Target: DUF7336 domain-containing protein, a bacterial protein (the sequence may be one domain of it): MKYVYLLQHSYEYEYKGEIFDEIKIIGVFATKENAEKVIDKYNSLPGFKDHPLECFHIDKFEVDNISSWDEGFLKWEDAY
Starting design, a nanobody, with both chains numbered sequentially as shown: QVQLVESGGGSVQAGGSLRLSCAASGVTVRFSYMGWFRQAPGKQREFVAAINFPYDRTYYADSVKGRFTITRDNAKNTMYLQMDSLKPEDTAVYYCNAERRIALFRYKDYWGQGTQVTVSS

Every structure and every outcome below is computed, not measured; no experiment has tested any of these effects.

### Round 1: Thr28→Val + Ile102→Val + Ala103→Val + Phe105→Ile

Consider Thr28→Val + Ile102→Val + Ala103→Val + Phe105→Ile. Relative to the incumbent, here the starting design, the predicted affinity of this binder for the target is lowered. Position 28 sits in CDR1, the first of the nanobody's three binding loops, and the other three sit in CDR3, the third. The model cannot place either version reliably on the target, so no contacts explain the drop, and the four substitutions cannot be separated. The starting design remains the incumbent.

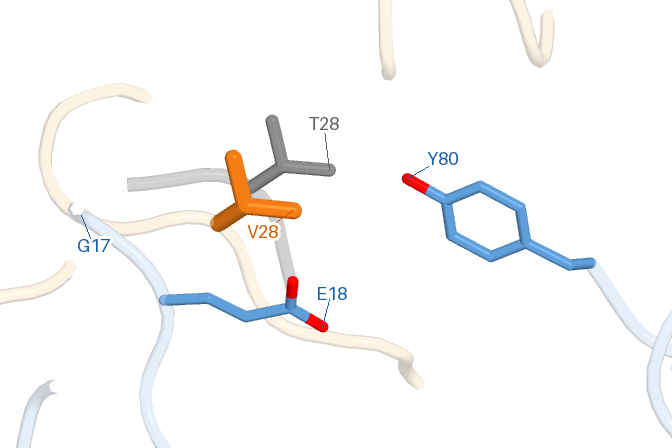
Close-up of Thr28→Val, old side chain gray and new one orange, with target residues Gly17, Glu18 and Tyr80 in blue; the old binder is laid onto the new pose. These views use one predicted model apiece and draw its polar contacts as dashes; only those that persist from model to model count as bonds in the text.

### Round 2: Arg57→Val + Tyr59→Met

Assessed Arg57→Val + Tyr59→Met; the binder is predicted to perform like the incumbent. Both positions are in CDR2, the second binding loop. The pair removes a positive charge and an aromatic ring, yet the prediction hardly moves. Neither version has a dependable modelled complex, so the contacts cannot say why. The substitutions are not carried forward.

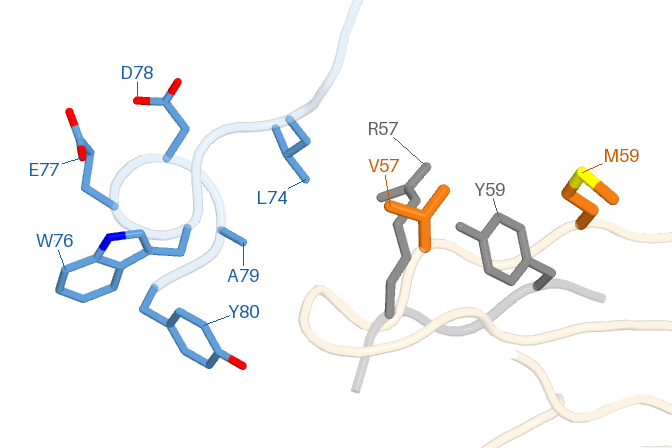
Close-up of Arg57→Val and Tyr59→Met, with target residues Leu74, Trp76, Glu77, Asp78, Ala79 and Tyr80.

### Round 3: Arg100→Gln

Model output for Arg100→Gln: impaired binding to the target. This is a single substitution in CDR3, so the predicted loss belongs to it alone. Glutamine keeps a polar side chain but gives up arginine's positive charge. That lost charge may be what matters, although without a trustworthy placement of either version no partner on the target can be named at this stage. Arg100 stays.

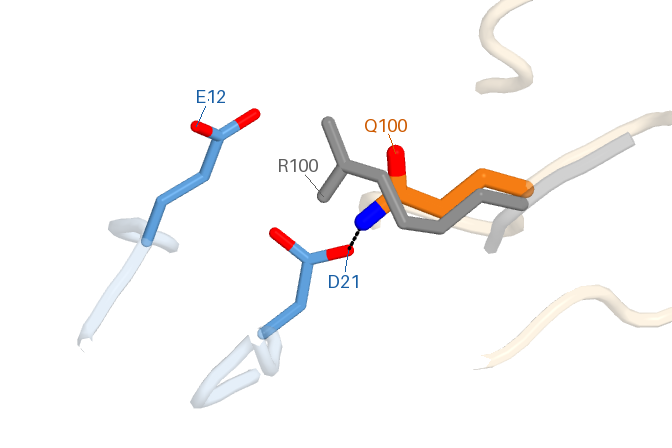
Close-up of Arg100→Gln with target residues Glu12 and Asp21; the old binder is laid onto the new pose.

### Round 4: Asp56→Gln + Ile102→Leu

If the binder is given Asp56→Gln + Ile102→Leu, it will likely bind the target worse. The first substitution takes a negative charge out of CDR2; the second swaps one greasy CDR3 side chain for another of the same size but different shape. The modelled complexes are too uncertain to show what either residue does, and the round cannot tell which one costs more. The incumbent is unchanged.

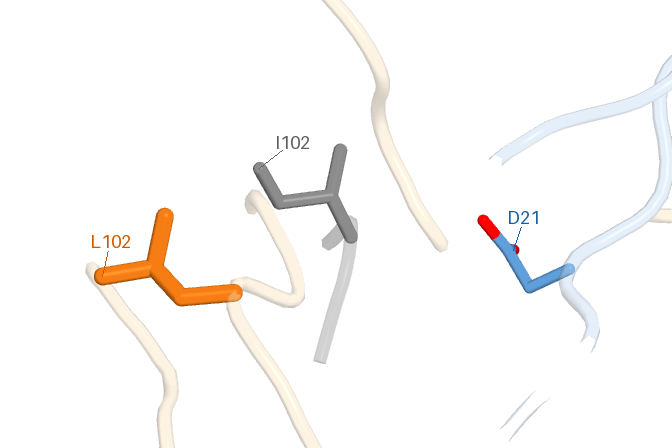
Close-up of Ile102→Leu with target residue Asp21.

### Round 5: Asp56→Leu + Tyr59→Trp

The interaction between the target and the Asp56→Leu + Tyr59→Trp variant is unaffected, according to the predictions. Both substitutions lie in CDR2: one replaces an acid with a hydrophobic side chain, the other trades one aromatic for a larger one. As before, no reliable contacts are available on either side of the comparison, so the neutral result goes unexplained. The starting design is still the incumbent.

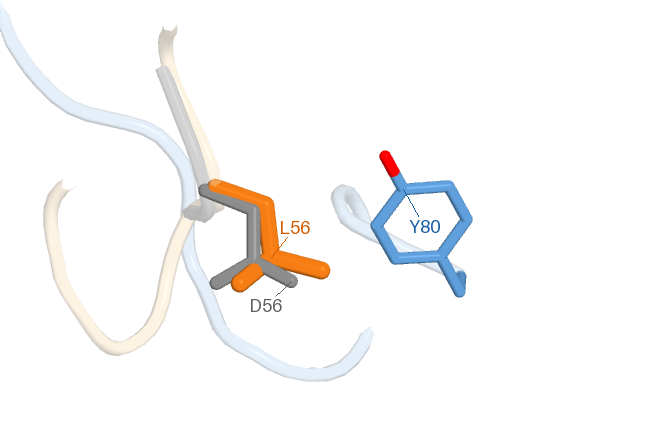
Close-up of Asp56→Leu with target residue Tyr80; the old binder is laid onto the new pose.

### Round 6: Tyr33→Lys + Arg101→Pro

Consider Tyr33→Lys + Arg101→Pro. Relative to the incumbent, the predicted affinity of this binder for the target is raised. Lys33, in CDR1, has no lasting contact with the target in the model, and Pro101, in CDR3, only grazes the target's Asp21. Such thin contacts do not account for the gain, and the two substitutions are not tested apart. Both are carried forward in the new incumbent.

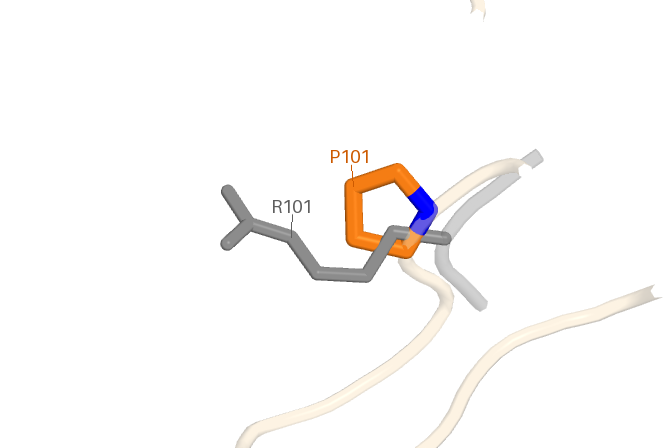
Close-up of Arg101→Pro; no target residue is close enough to be drawn.

### Round 7: Thr28→Ile + Met34→Ile + Pro54→Asp + Glu99→Lys

Assessed Thr28→Ile + Met34→Ile + Pro54→Asp + Glu99→Lys; the binder is predicted to outperform the incumbent by a wide margin. In CDR1, Ile28 keeps what Thr28 had: backbone hydrogen bonds with the target's Gly17 and Ile19, and side-chain contact with Glu18. Ile34 makes a faint new contact with Tyr80. Asp54, in CDR2, touches nothing before or after.

The clearer additions involve lysines. Lys99, in CDR3, now lies against the target's Tyr80, where Glu99 had no steady contact. Lys33, unchanged in this round, gains a hydrogen bond to the backbone of Ala79 and rests against Ala79 and Tyr80. These new contacts at the target's C-terminal end plausibly contribute, but no single substitution can claim the gain. All four are carried forward.

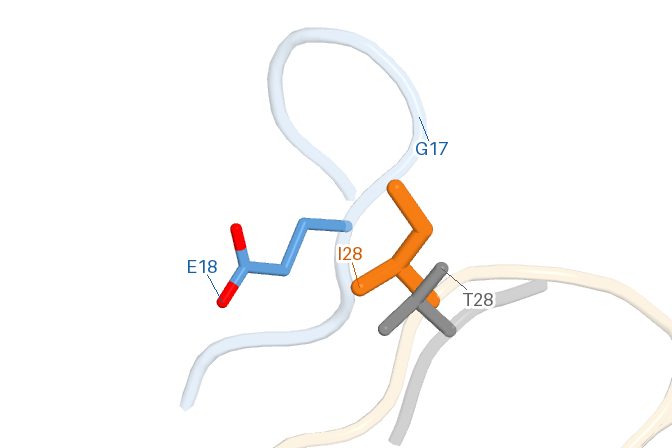
Close-up of Thr28→Ile with target residues Gly17 and Glu18.

### Round 8: Ile28→Val + Asn52→Gly

Model output for Ile28→Val + Asn52→Gly: severely impaired binding to the target. Val28 preserves every listed contact of Ile28. In CDR2, Asn52's side chain had a hydrogen bond to the backbone of the target's Ala79; glycine has no side chain to replace it. Nearby, Lys33 loses its own hydrogen bond to Ala79, Gly35 loses its backbone bond to Tyr80, and Phe37 comes away from Trp76. Arg106 gains a bond to the backbone of Ile58. The lost polar side chain at 52 is a likely contributor, though the pair is untested separately. The incumbent stays.

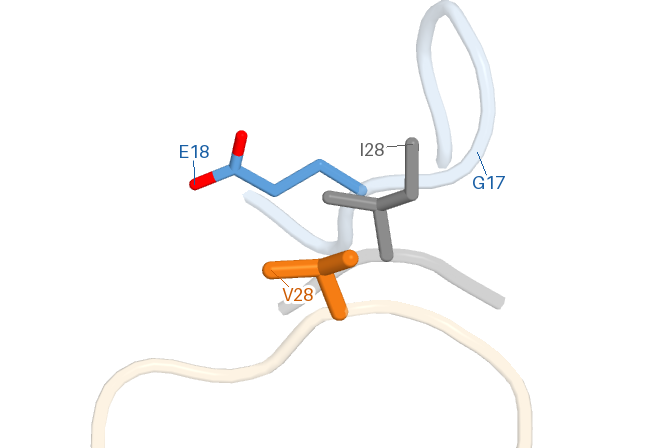
Close-up of Ile28→Val with target residues Gly17 and Glu18.

### Round 9: Arg100→Leu

If the binder is given Arg100→Leu, it will likely bind the target far worse. With the incumbent now placed confidently, Arg100 can be seen forming salt bridges with two target acids, Glu12 and Asp21, while lying against Ile19. Leucine is uncharged and cannot form those salt bridges, which probably explains the loss; the model no longer finds a reliable placement at all. As in round 3, only this position changes, so the effect is its own. Arg100 is kept.

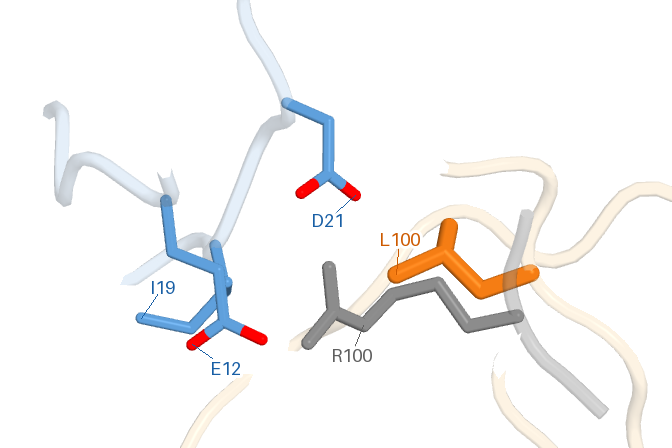
Close-up of Arg100→Leu with target residues Glu12, Ile19 and Asp21.

### Round 10: Ile28→Leu + Tyr55→Lys

The interaction between the target and the Ile28→Leu + Tyr55→Lys variant suffers greatly in the model. Leu28 retains Ile28's contacts. The visible change is in CDR2, where Tyr55 sat against the target's Trp69 and Phe73; Lys55 has only a marginal contact with Trp69. Lys33 also loses its packing against Ala79, and the hydrogen bonds from Gly35 to Tyr80 and from Asn52 to Ala79 disappear. A charged side chain may suit this aromatic pair poorly, but the two substitutions arrive together. The incumbent is unchanged.

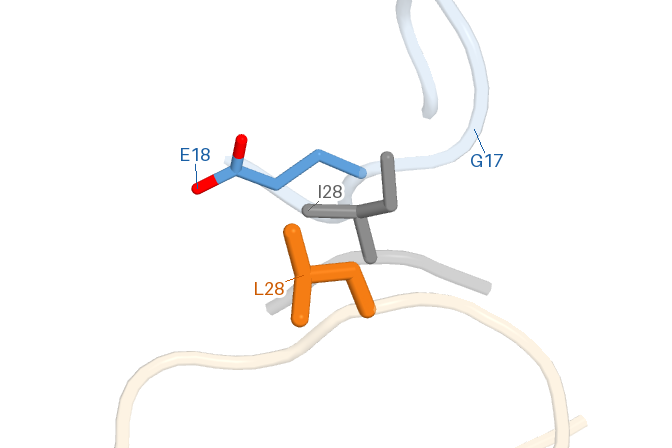
Close-up of Ile28→Leu with target residues Gly17 and Glu18.

### Round 11: Val27→Leu + Arg100→His

Consider Val27→Leu + Arg100→His. Relative to the incumbent, the predicted affinity of this binder for the target is strongly lowered. Leu27, in CDR1, keeps Val27's contacts with the target's Glu14 and Ile19 and adds Gly17. His100 holds on to Asp21 through a hydrogen bond but loses the salt bridges and the contact with Ile19. The whole binder settles differently, and Lys33 loses Ala79 and Tyr80. Histidine's weaker hold on positive charge is a reasonable suspect, without proof from this pair. Neither substitution is kept.

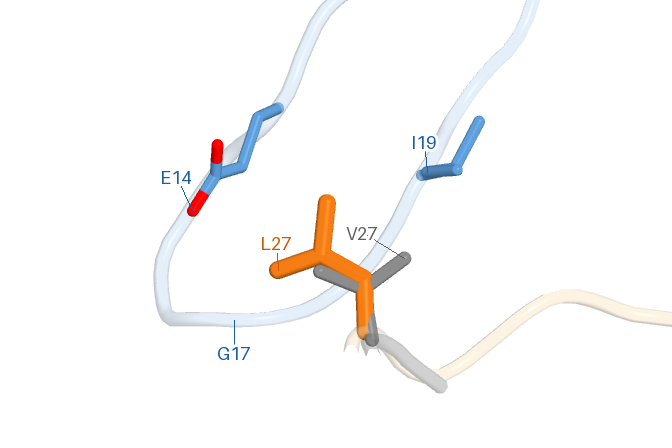
Close-up of Val27→Leu with target residues Glu14, Gly17 and Ile19.

### Round 12: Tyr55→Arg + Pro101→Glu

Assessed Tyr55→Arg + Pro101→Glu; the binder is predicted to underperform the incumbent by a wide margin. Arg55 leaves the target's Trp69 and Phe73 and has only slight contact with Trp76 and Ala79. Glu101, like Pro101 before it, just reaches Asp21. Lys33 again loses its contacts with Ala79 and Tyr80. Losing the hydrophobic contact at 55 probably hurts, but an acid placed near Asp21 could matter too. The incumbent stays.

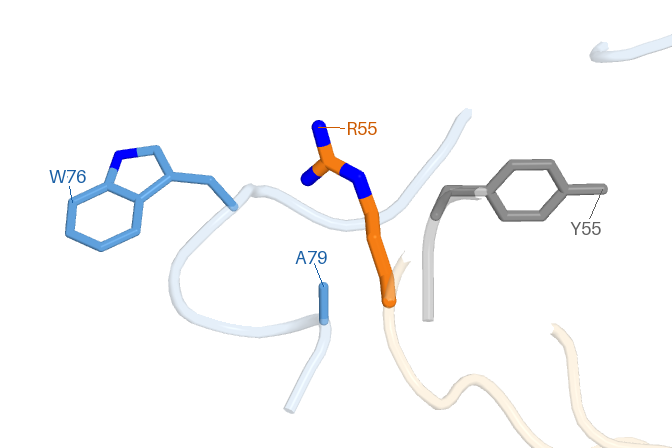
Close-up of Tyr55→Arg with target residues Trp76 and Ala79; the old binder is laid onto the new pose.

### Round 13: Arg57→Ile

Model output for Arg57→Ile: essentially unaltered binding to the target. In CDR2, Arg57 lies against the target's Phe73 and forms no salt bridge; Ile57 makes the same contact. The charge therefore seems dispensable here, with a hydrophobic side chain serving about as well. With no clear gain, the substitution is not carried forward.

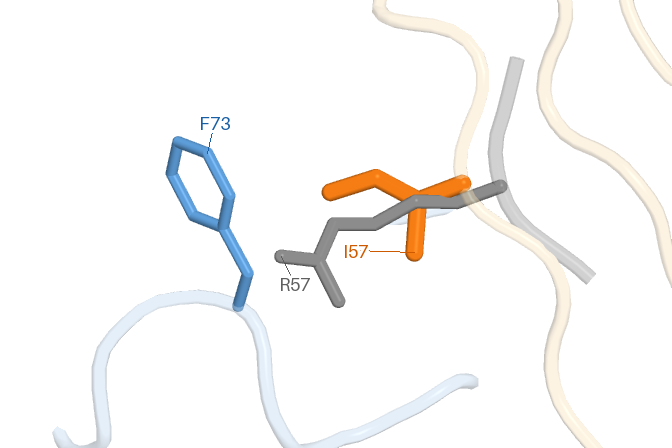
Close-up of Arg57→Ile with target residue Phe73.

### Round 14: Ile28→Leu + Asn97→Tyr + Arg100→Ser + Arg106→His

If the binder is given Ile28→Leu + Asn97→Tyr + Arg100→Ser + Arg106→His, it will likely bind the target far worse. Three CDR3 anchors change at once. Asn97 bonds to the target's Tyr80 through both backbone and side chain, Arg100 bridges Glu12 and Asp21, and Arg106 pairs with Asp59 while touching His57. The variant has no dependable placement, so its replacement contacts are unknown. Lost positive charge opposite these acids is a likely part of the problem, but the shares cannot be divided. The incumbent remains.

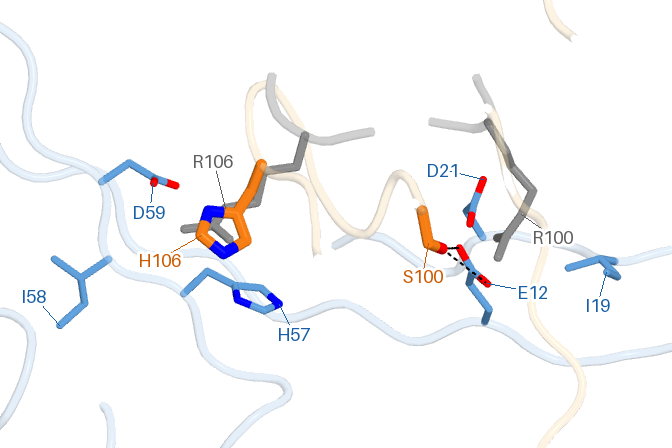
Close-up of Arg106→His and Arg100→Ser with target residues Glu12, Ile19, Asp21, His57, Ile58 and Asp59.

### Round 15: Arg30→Tyr + Asn52→Leu + Tyr55→Met + Phe105→Trp

The interaction between the target and the Arg30→Tyr + Asn52→Leu + Tyr55→Met + Phe105→Trp variant suffers greatly in the predictions. Tyr30 cannot replace Arg30's salt bridge with the target's Glu18. Leu52 touches Ala79 and Tyr80 but loses the hydrogen bond. Met55 keeps Trp69 and Phe73 and adds Ala79, while Trp105 keeps Phe61 and loses Leu6. Elsewhere, Lys33 moves off Ala79 and Arg100 off Ile19. The new hydrophobic contacts apparently do not repay the lost polar ones, though no one substitution can be blamed. None is kept.

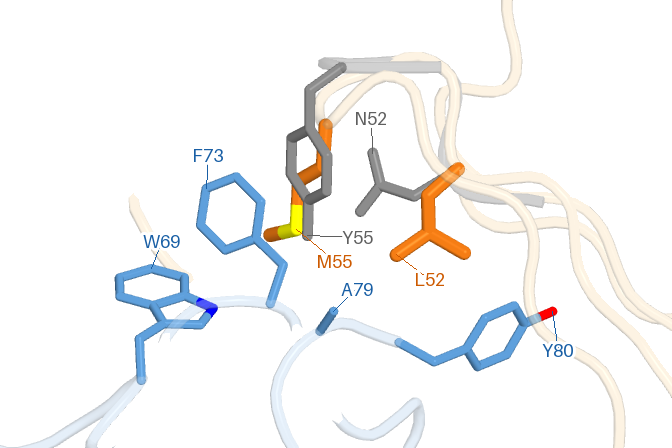
Close-up of Tyr55→Met and Asn52→Leu with target residues Trp69, Phe73, Ala79 and Tyr80.

### Round 16: Met34-derived Ile34→Leu + Tyr59→Ile

Consider Ile34→Leu + Tyr59→Ile. Relative to the incumbent, the predicted affinity of this binder for the target is strongly lowered. Tyr59 is a broad CDR2 contact: its side chain bonds to the backbone of the target's Phe73 and lies against Leu74, Lys75, Trp76 and Ala79. Ile59 has no steady contact, and Leu34 loses the faint touch on Tyr80. Tyr55 gains Tyr80, but Lys33 loses Ala79 and Gly35 its bond to Tyr80. Isoleucine lacks tyrosine's ring and hydroxyl, a probable cause, though position 34 changes as well. The incumbent stays.

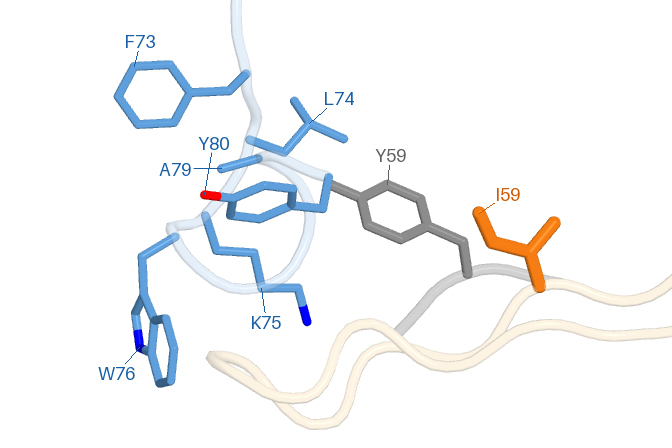
Close-up of Tyr59→Ile with target residues Phe73, Leu74, Lys75, Trp76, Ala79 and Tyr80.

### Round 17: Tyr55→Val

Assessed Tyr55→Val; the binder is predicted to outperform the incumbent. Val55 still rests against the target's Trp69 and Phe73, and neighbouring Asn52 now also touches Ala79. A small hydrophobic side chain appears to be enough at this spot, and the aromatic ring is not required. The added Asn52 contact is modest, so the contacts explain the gain only in part. Val55 is carried forward in the new incumbent.

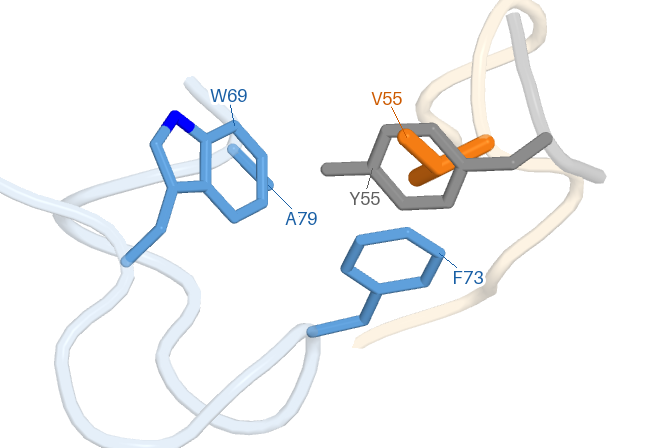
Close-up of Tyr55→Val with target residues Trp69, Phe73 and Ala79.

### Round 18: Gly35→Tyr

Model output for Gly35→Tyr: severely impaired binding to the target. Gly35, in CDR1, offers a backbone hydrogen bond to the target's Tyr80. Tyr35 has no steady contact, the binder sits differently on the target, and Lys33 loses Ala79 and Tyr80. The likely reason is size: a bulky side chain replaces none at all. This is a single substitution, so the predicted loss is its own. Gly35 is kept.

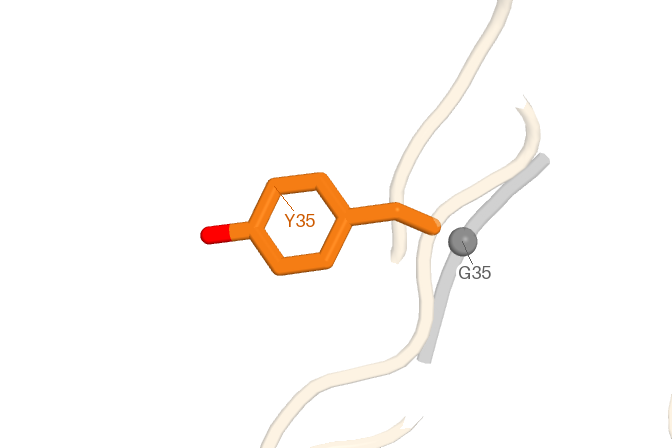
Close-up of Gly35→Tyr, with the old binder laid onto the new pose; no target residue is close enough to be drawn.

### Round 19: Val55→Tyr + Asn97→Thr + Leu104→Thr + Lys108→Glu

If the binder is given Val55→Tyr + Asn97→Thr + Leu104→Thr + Lys108→Glu, it will likely bind the target far worse. The first substitution reverses round 17. The others alter CDR3 residues in contact: Asn97 with Tyr80, Leu104 with Gln8 and Ile25, and Lys108 in a salt bridge with Glu12. Glu108 would set like charges against each other, a plausible contributor. The variant cannot be placed reliably, and the four effects remain tangled. The incumbent is unchanged.

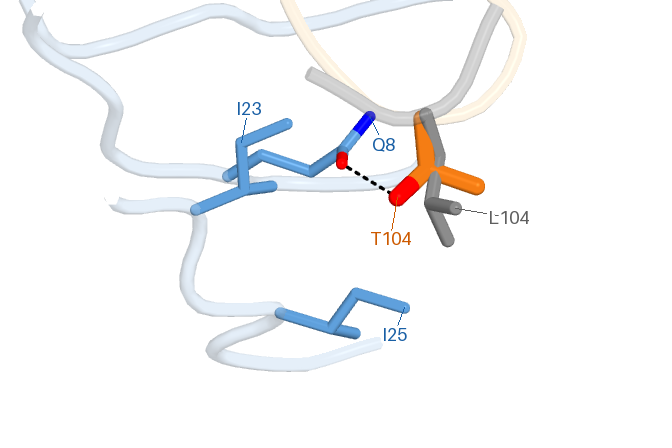
Close-up of Leu104→Thr with target residues Gln8, Ile23 and Ile25.

### The final design

The best design overall is the one from round 17, predicted to bind far better than the starting design. It carries Thr28→Ile + Tyr33→Lys + Met34→Ile + Pro54→Asp + Tyr55→Val + Glu99→Lys + Arg101→Pro.

Final design: QVQLVESGGGSVQAGGSLRLSCAASGVIVRFSKIGWFRQAPGKQREFVAAINFDVDRTYYADSVKGRFTITRDNAKNTMYLQMDSLKPEDTAVYYCNAKRPIALFRYKDYWGQGTQVTVSS

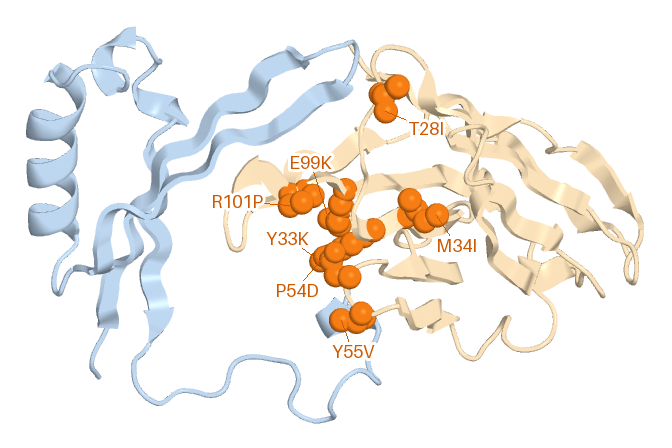
The whole final complex, target pale blue and binder pale orange, with the side chains that differ from the start as orange spheres.

### What this target wants from a binder

The predictions favor positive charge opposite the target's acids. Arg100, facing Glu12 and Asp21, has the firmest support: Gln and Leu each lower the prediction on their own, and His and Ser appear only in losing combinations. Arg30 with Glu18, Arg106 with Asp59 and Lys108 with Glu12 follow the same logic, but were changed only alongside other residues.

The target's aromatic patch, Trp69, Phe73, Trp76 and Tyr80, favors compact hydrophobic contact at position 55. Val beats Tyr there, while Lys and Arg fare badly in pairs. Position 57 is tolerant, accepting Arg or Ile. Tyr59 makes broad contact and looks worth keeping, although Met and Trp appeared neutral in early pairs, before the binder could be placed reliably.

Around Ala79 and Tyr80, the predictions favor small or polar residues: Gly35, where Tyr alone is harmful, and Asn52, where Gly and Leu appear only in losing combinations. Lys33 and Lys99 make useful-looking contacts here, but each arrived with other substitutions. Asn97 also bonds to Tyr80 and is best left alone, with the same caution.

Along the target's strands, backbone hydrogen bonds from Ile28, Ile102 and Leu104 help hold the binder. Val and Leu at 28 preserve the contacts when the binder is placed, so the losses in those rounds may lie elsewhere. Above all, avoid removing charge at 100, adding bulk at 35, or giving up several CDR3 contacts at once.